# Designing a minibinder for the Arm DNA-binding domain-containing protein of Myroides odoratimimus

Target sequence: MMKTSLKIVLKKTKLSDGTYPINLRVTINRRSKFYKTPYSTAPKFWNAKVGEFTSKFPNFLQANRILSTLKQDASKVLDLMIEQEKEFTLEVFDSLLRPEKVCFNPRYPRVF

Starting binder, 77 residues: DEPLTFEEFIELLDRAFKDNPEDFLEILQEFLEFFFKRGNEEAIRRFQFYFASHNGNQELFEYFLEEFEEAERKLRQ

In silico complex, binder last:
Amino acid sequence: MMKTSLKIVLKKTKLSDGTYPINLRVTINRRSKFYKTPYSTAPKFWNAKVGEFTSKFPNFLQANRILSTLKQDASKVLDLMIEQEKEFTLEVFDSLLRPEKVCFNPRYPRVF
Amino acid sequence: DEPLTFEEFIELLDRAFKDNPEDFLEILQEFLEFFFKRGNEEAIRRFQFYFASHNGNQELFEYFLEEFEEAERKLRQ
Repeated sequence: MMKTSLKIVLKKTKLSDGTYPINLRVTINRRSKFYKTPYSTAPKFWNAKVGEFTSKFPNFLQANRILSTLKQDASKVLDLMIEQEKEFTLEVFDSLLRPEKVCFNPRYPRVF
Repeated sequence: DEPLTFEEFIELLDRAFKDNPEDFLEILQEFLEFFFKRGNEEAIRRFQFYFASHNGNQELFEYFLEEFEEAERKLRQ
């Protein structure tokens, strides 16, 4: 049985503003890769056992719902790997994370 | 002529957000509508995760999520 896990973690390396980044750890067969989230916080606002904000954090319910959504998005990529009979590696996970190119006609120029 | 990569699309959204929030919202709504109407929710979820991990702006990402939830409600009713 392939072994996978998804866990939201507070990283140990402090950012310049004194807070710590919150990342999603994706583990496939004993290898892990950390993906950024838009959130960082002080440890007093973080419940490491559950992997979520405590009630001391302003708007913690919305913040926790957002983190749960990102975890669900990652879970759907793992589901896709099963459905398409892909090799279970972090390299394949990361490649599937990049969806199809955007093919519609926005107003803005495409050159960057 | 060529489709944008997701990196290019995120840069477009970021520029639109900085220059004119109405243009940002229009571009995002067109994107969501395009994929939701074609039933390609997986593409939106992968983009959502990619956007979160490659854009450090929490406010921008929260705007994106509000528009995603609104588009989902409209298209599923």

Every structure and binding outcome here is a computational prediction, with no experimental measurement behind it.

## Step 1

The starting binder is our first template, and it has no reliably modelled position on the target, so its contacts are unknown. Does I27V/E42D/L65M/E69P, spread over its helices 2 to 4, gain or lose affinity?

It is predicted to lose affinity, and its placement stays uncertain. Proline may disrupt helix 4, but no contacts support an explanation.

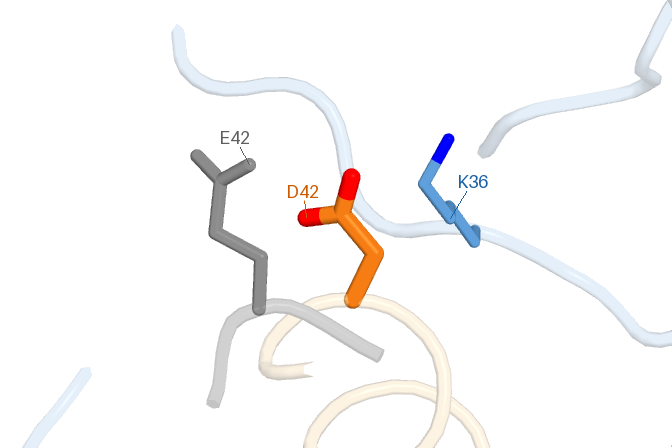
E42D near target Lys36, with the old binder laid onto the new pose; in close-ups the old side chain is gray, the new one orange and target residues blue. Here and below, any dashes link polar atoms that lie close in one sampled model; only those that persist from model to model count as bonds in the text.

## Step 2

E30S/A52S puts serines in helices 2 and 3 of the same unplaced template. Which way does affinity shift?

Downward, by prediction. The variant also lacks a dependable pose, leaving the cause unknown.

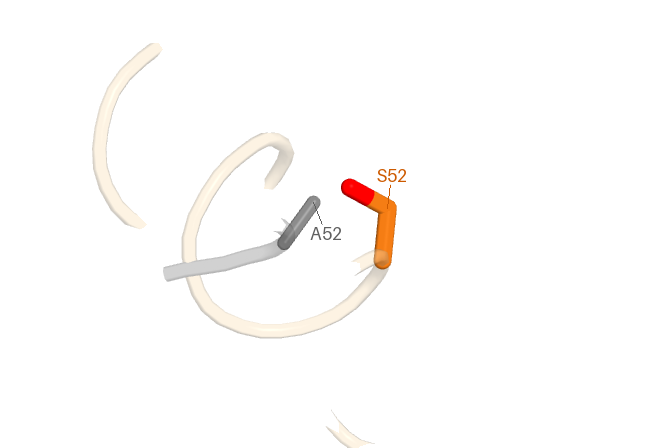
A52S, with the old binder laid onto the new pose and no target residue close enough to draw.

## Step 3

D1Q/R45S removes charges from the binder's N-terminus and helix 3, where contacts are still undefined. Is it worth synthesizing for tighter binding?

No, it is predicted to bind worse. Again there is no trustworthy interface to explain why.

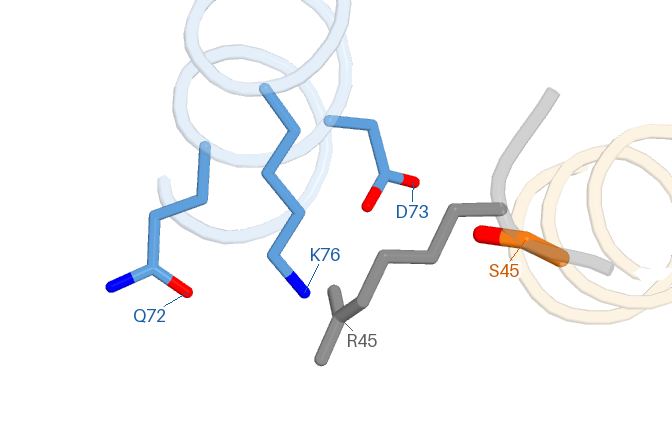
R45S with target Gln72, Asp73 and Lys76.

## Step 4

D1Q/E2V/F34Y/Q48R changes the N-terminus and helices 2 and 3, none with known partners. How does it fare against the template?

It fares far better in the prediction and becomes the template. A defined interface appears: binder Arg48 lies against target Thr69 and forms a salt bridge with Asp73. Binder Gln1 touches target Cys103, while Val2 makes a backbone hydrogen bond with target Phe104 and rests on Pro106. Binder Tyr34 finds no steady partner. Charge pairing and a less acidic N-terminus plausibly help, though no single mutation can take the credit.

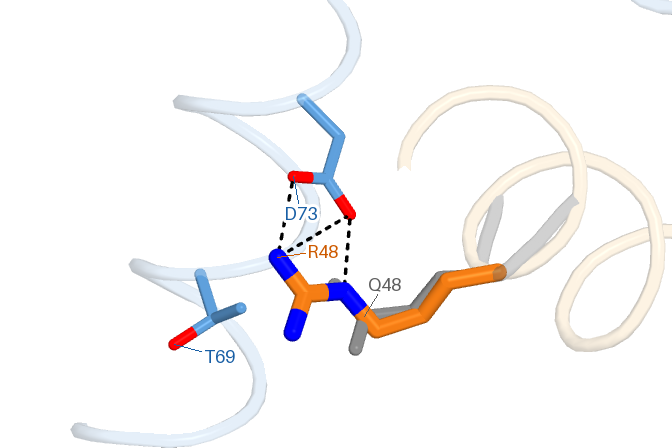
Q48R with target Thr69 and Asp73.

## Step 5

Besides Val2's contacts, binder Ile27 touches target Phe104 and Tyr108, Phe31 touches Val102, and Glu62 hydrogen-bonds to Tyr39. Does V2F/I27V/F31Y/E62F favour or disfavour binding?

It disfavours predicted binding. Binder Phe2 loses the backbone bond, and the shorter Val27 no longer reaches target Tyr108. Binder Tyr31 keeps its partner, while Phe62 trades its hydrogen bond for contact with target Pro38 and Tyr39. The added rings apparently do not repay the losses.

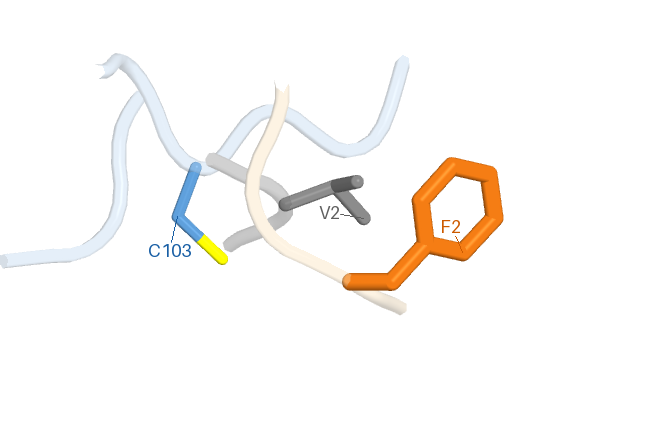
V2F near target Cys103, with the old binder laid onto the new pose.

## Step 6

In this template, binder Glu30 forms a salt bridge with target Arg107, and Ala52 sits against target Pro38 and Leu70. Does E30S/A52S gain or lose affinity here?

It loses predicted affinity. Binder Ser30 gives up the bridge and only grazes target Phe104. Binder Ser52 keeps both neighbours but brings a hydroxyl to a nonpolar spot. Either change could be costly.

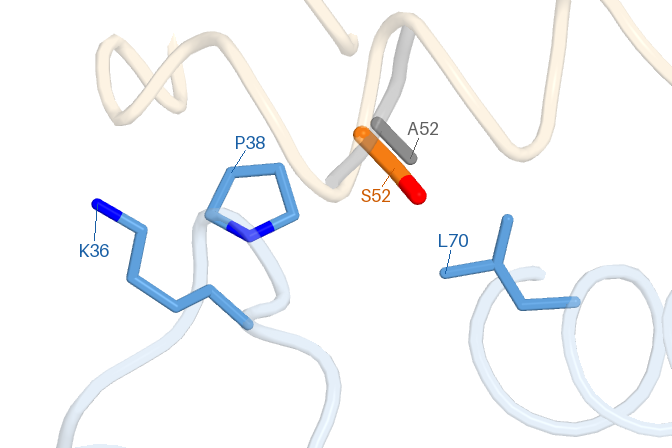
A52S with target Lys36, Pro38 and Leu70.

## Step 7

Binder Leu4 makes a backbone hydrogen bond with target Val102 and touches Phe104, while binder Phe6 covers target Leu97, Arg98, Pro99 and Val102. Binder Ile27 meets target Phe104 and Tyr108, and Asn55 grazes Pro38. Which way does L4N/F6L/I27M/N55Q move affinity?

Sharply downward in the prediction, and the binder loses its defined placement. Altering several nonpolar contacts together, one to a polar asparagine, may loosen its hold on the target's C-terminal loop.

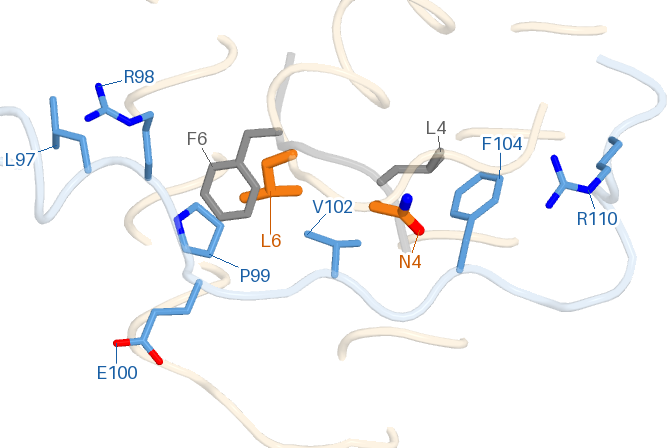
F6L and L4N with target Leu97, Arg98, Pro99, Glu100, Val102, Phe104 and Arg110.

## Step 8

In helix 3, binder Arg45 only brushes target Asp73, and Ala52 rests on target Pro38 and Leu70. Is R45S/A52S worth making?

No, predicted binding is worse. Binder Ser45 hydrogen-bonds to target Asp73 and touches Lys76, but Ser52 loses target Pro38. As in step 6, a polar side chain at 52 may be unwelcome, although it is never tested alone.

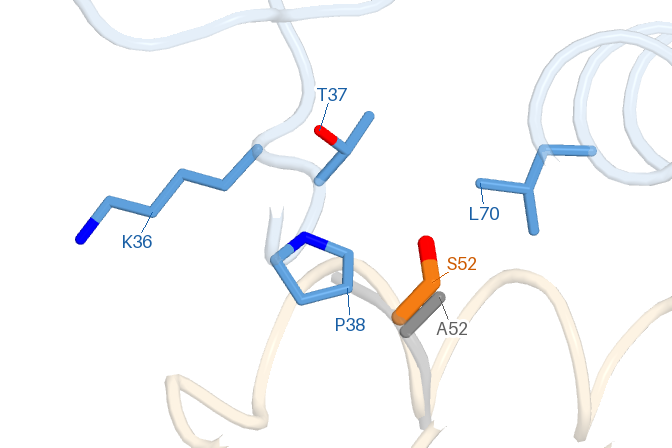
A52S with target Lys36, Thr37, Pro38 and Leu70.

## Step 9

Binder Phe6, in helix 1, spans target Leu97, Arg98, Pro99 and Val102, whereas Phe35, in helix 2, hardly reaches target Glu100. How does F6A/F35Y compare?

It is predicted to fare better and becomes the template. Binder Ala6 retains only target Pro99, and Tyr35 skims target Lys101 and Val102. Meanwhile, binder Phe47 and Tyr50 gain contact with target Pro99. Removing a bulky ring may let helix 3 settle against that proline, though the new tyrosine could also contribute.

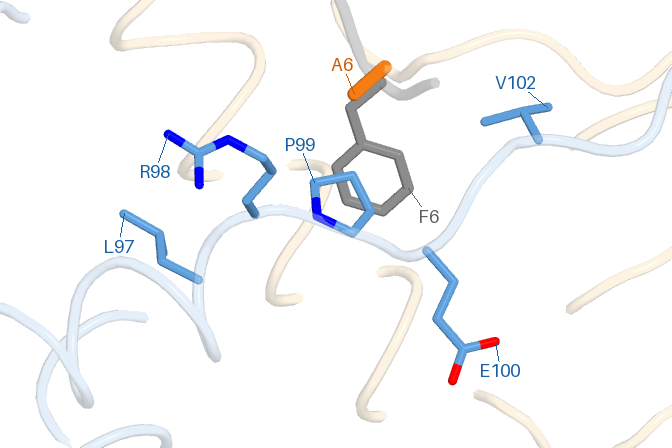
F6A with target Leu97, Arg98, Pro99, Glu100 and Val102.

## Step 10

Binder Leu4 now touches target Phe104 and Phe112 alongside its backbone bond to Val102, and binder Glu62 hydrogen-bonds to target Tyr39. Does L4Y/E62R help or hinder binding?

It hinders predicted binding. Binder Tyr4 keeps the backbone bond and target Phe104 but loses Phe112, and neighbouring Val2 loses its target contacts. Binder Arg62 drops the hydrogen bond and only brushes target Gln62. A poorly fitting ring or the reversed charge could be responsible.

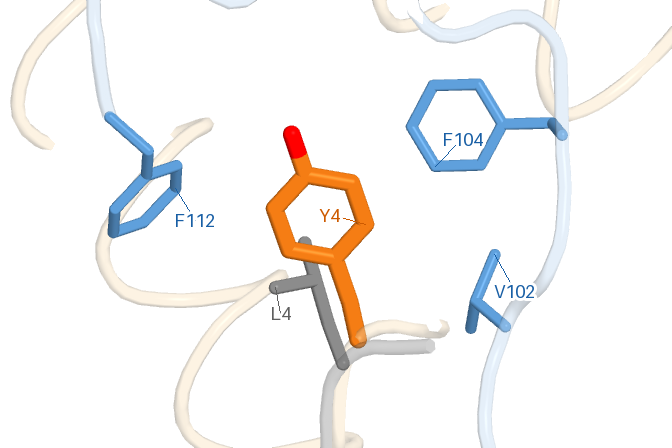
L4Y with target Val102, Phe104 and Phe112.

## Step 11

Binder Arg45 grazes target Asp73, while Phe49, one helical turn away, nestles among target Leu24, Tyr35, Leu70, Asp73, Ala74 and Leu97. Does R45A/F49L gain or lose affinity?

It suffers a large predicted loss, and no reliable pose remains. Leucine probably underfills the mostly hydrophobic pocket, although losing the arginine may matter too.

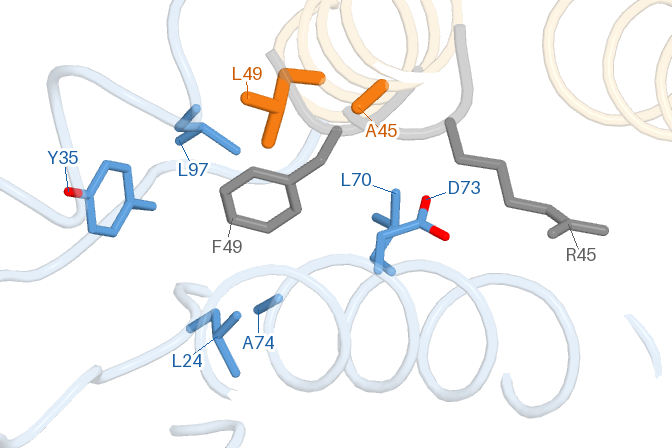
F49L and R45A, with the variant laid onto the earlier design's pose, beside target Leu24, Tyr35, Leu70, Asp73, Ala74 and Leu97.

## Step 12

Binder Glu42, in helix 3, scarcely meets target Leu80, and Phe61, in helix 4, leans on target Pro38. Where does E42L/F61M take affinity?

Strongly upward, by prediction, making this variant the template. Binder Leu42 lies against target Lys76 and Leu80, and Met61 reaches target Ile66. Leucine likely suits target Leu80 and the lysine's hydrocarbon stem, while flexible methionine may fit the target helix better than a rigid ring. Their shares cannot be separated.

Elsewhere, binder Arg45 now forms a salt bridge with target Asp73, and binder Tyr35 hydrogen-bonds to the backbone of target Cys103. Binder Val2 loses its backbone bond, which therefore seems dispensable.

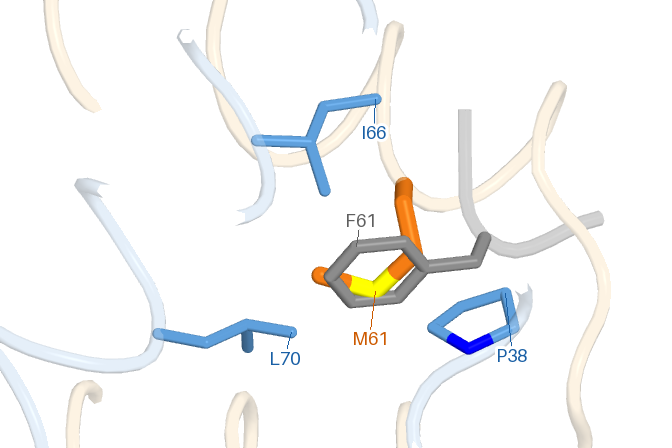
F61M with target Pro38, Ile66 and Leu70.

## Step 13

Binder Arg45 pairs with target Asp73 and touches Lys76, while binder Leu65 rests on target Arg65 and Thr69. Would R45S/L65H be worth synthesizing?

No, it is expected to bind worse. Binder Ser45 hydrogen-bonds to both former partners, and His65 adds contact with target Ile66 and a hydrogen bond to Thr69. However, the salt bridge disappears and binder Gln58 releases target Pro38. New hydrogen bonds may not make up for a lost charge pair.

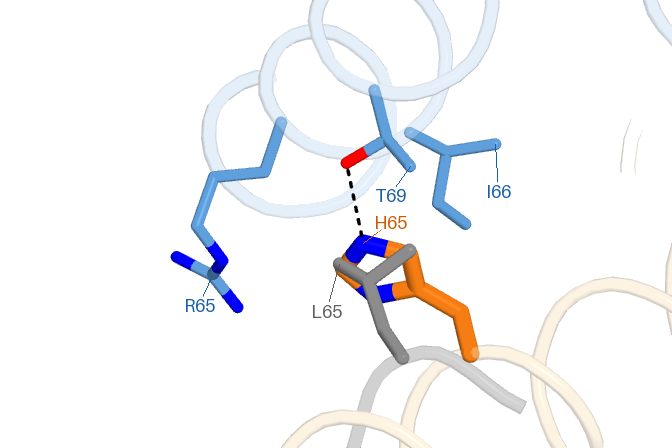
L65H with target Arg65, Ile66 and Thr69.

## Step 14

Binder Arg46 hydrogen-bonds to the backbone of target Leu96 and Arg98, touches Pro99 and pairs with Glu100. Binder Arg48 pairs with target Asp73, Phe49 fills its pocket, and Glu62 touches target Gln62. How does R46T/R48S/F49M/E62L fare?

Far worse in the prediction, with no dependable placement left. Short polar side chains cannot reproduce the arginines' reach or charge, and methionine lacks the pocket-filling ring. Any of these losses could undermine the interface.

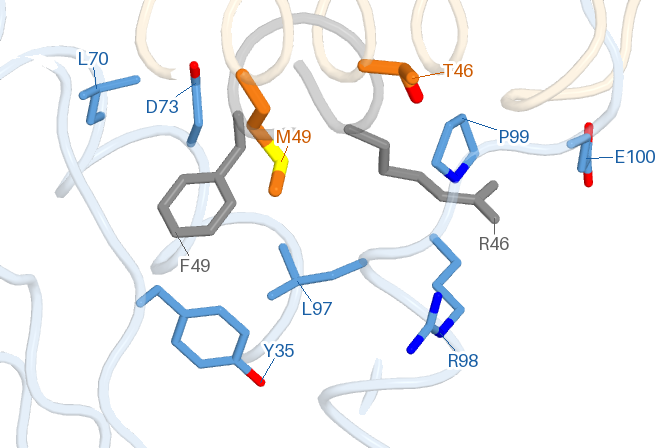
F49M and R46T, with the variant laid onto the earlier design's pose, beside target Tyr35, Leu70, Asp73, Leu97, Arg98, Pro99 and Glu100.

## Step 15

Binder Glu7, in helix 1, has no steady target partner, while Arg45 engages target Asp73 and Lys76. Does E7D/R45S favour or disfavour binding?

It strongly disfavours predicted binding. Binder Asp7 remains out of contact, and Ser45 again replaces the salt bridge with hydrogen bonds. Binder Met61 also slips from target Ile66 to Pro38. The missing charge is a plausible cause, and aspartate may weaken helix 1, but the contacts do not fully explain so large a drop.

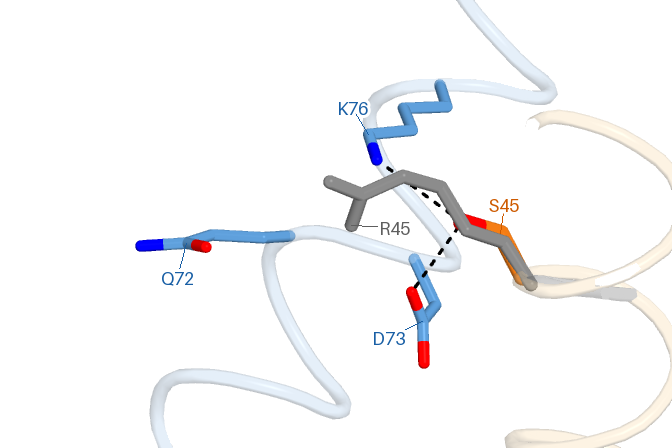
R45S beside target Gln72, Asp73 and Lys76.

## Step 16

Binder Glu30 now lies against target Phe104, and the loop residue Asn57 grazes target Pro38. Does E30S/N57D gain or lose affinity?

It loses heavily in the prediction. Binder Ser30 keeps target Phe104 and adds a hydrogen bond to the backbone of Asn105, while Asp57 has no steady partner. Binder Val2 regains its backbone bond, but Arg46 loses its links to target Arg98 and Glu100. That indirect loss may outweigh the gains.

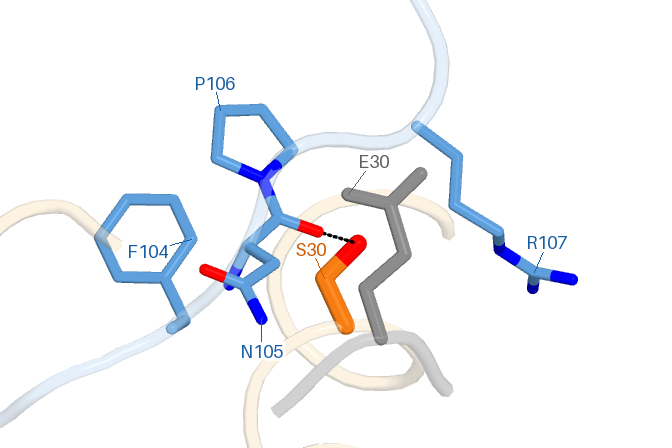
E30S with target Phe104, Asn105, Pro106 and Arg107.

## What this target wants

The best design comes from step 12. It carries D1Q/E2V/F6A/F34Y/F35Y/E42L/Q48R/F61M and is predicted to bind far better than the start, through a confidently modelled interface.

Final sequence: QVPLTAEEFIELLDRAFKDNPEDFLEILQEFLEYYFKRGNELAIRRFRFYFASHNGNQELMEYFLEEFEEAERKLRQ

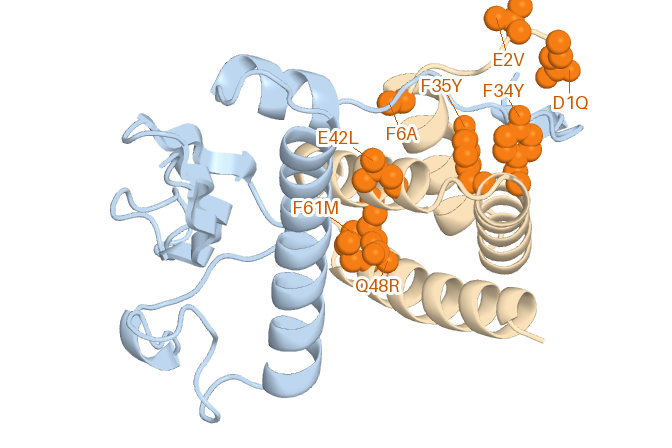
The whole final complex, with the target pale blue, the binder pale orange and side chains that differ from the start as orange spheres.

The predictions favour an interface centred on binder helix 3, with aromatic Phe49 in the pocket around target Leu70 and Leu97. They favour long, positive side chains around it: Arg45 and Arg48 for target Asp73, and Arg46 for target Glu100 and the nearby backbone. Nonpolar Leu42 and small Ala52 complete this face.

On one flank, the favoured binder has Met61 against target Ile66 and Gln58 on Pro38. On the other, small Ala6 accompanies Phe47 and Tyr50 at target Pro99. Hydrophobic Phe9, Ile27 and Phe31 cover the target's loop from Val102 to Tyr108, whose backbone hydrogen-bonds with binder Leu4 and Tyr35.

The predictions argue against serine at binder positions 30, 45 or 52, replacing Leu4 or Phe49, and trading salt bridges for extra hydrogen bonds. Because every variant combines mutations, these preferences remain inferences about individual positions.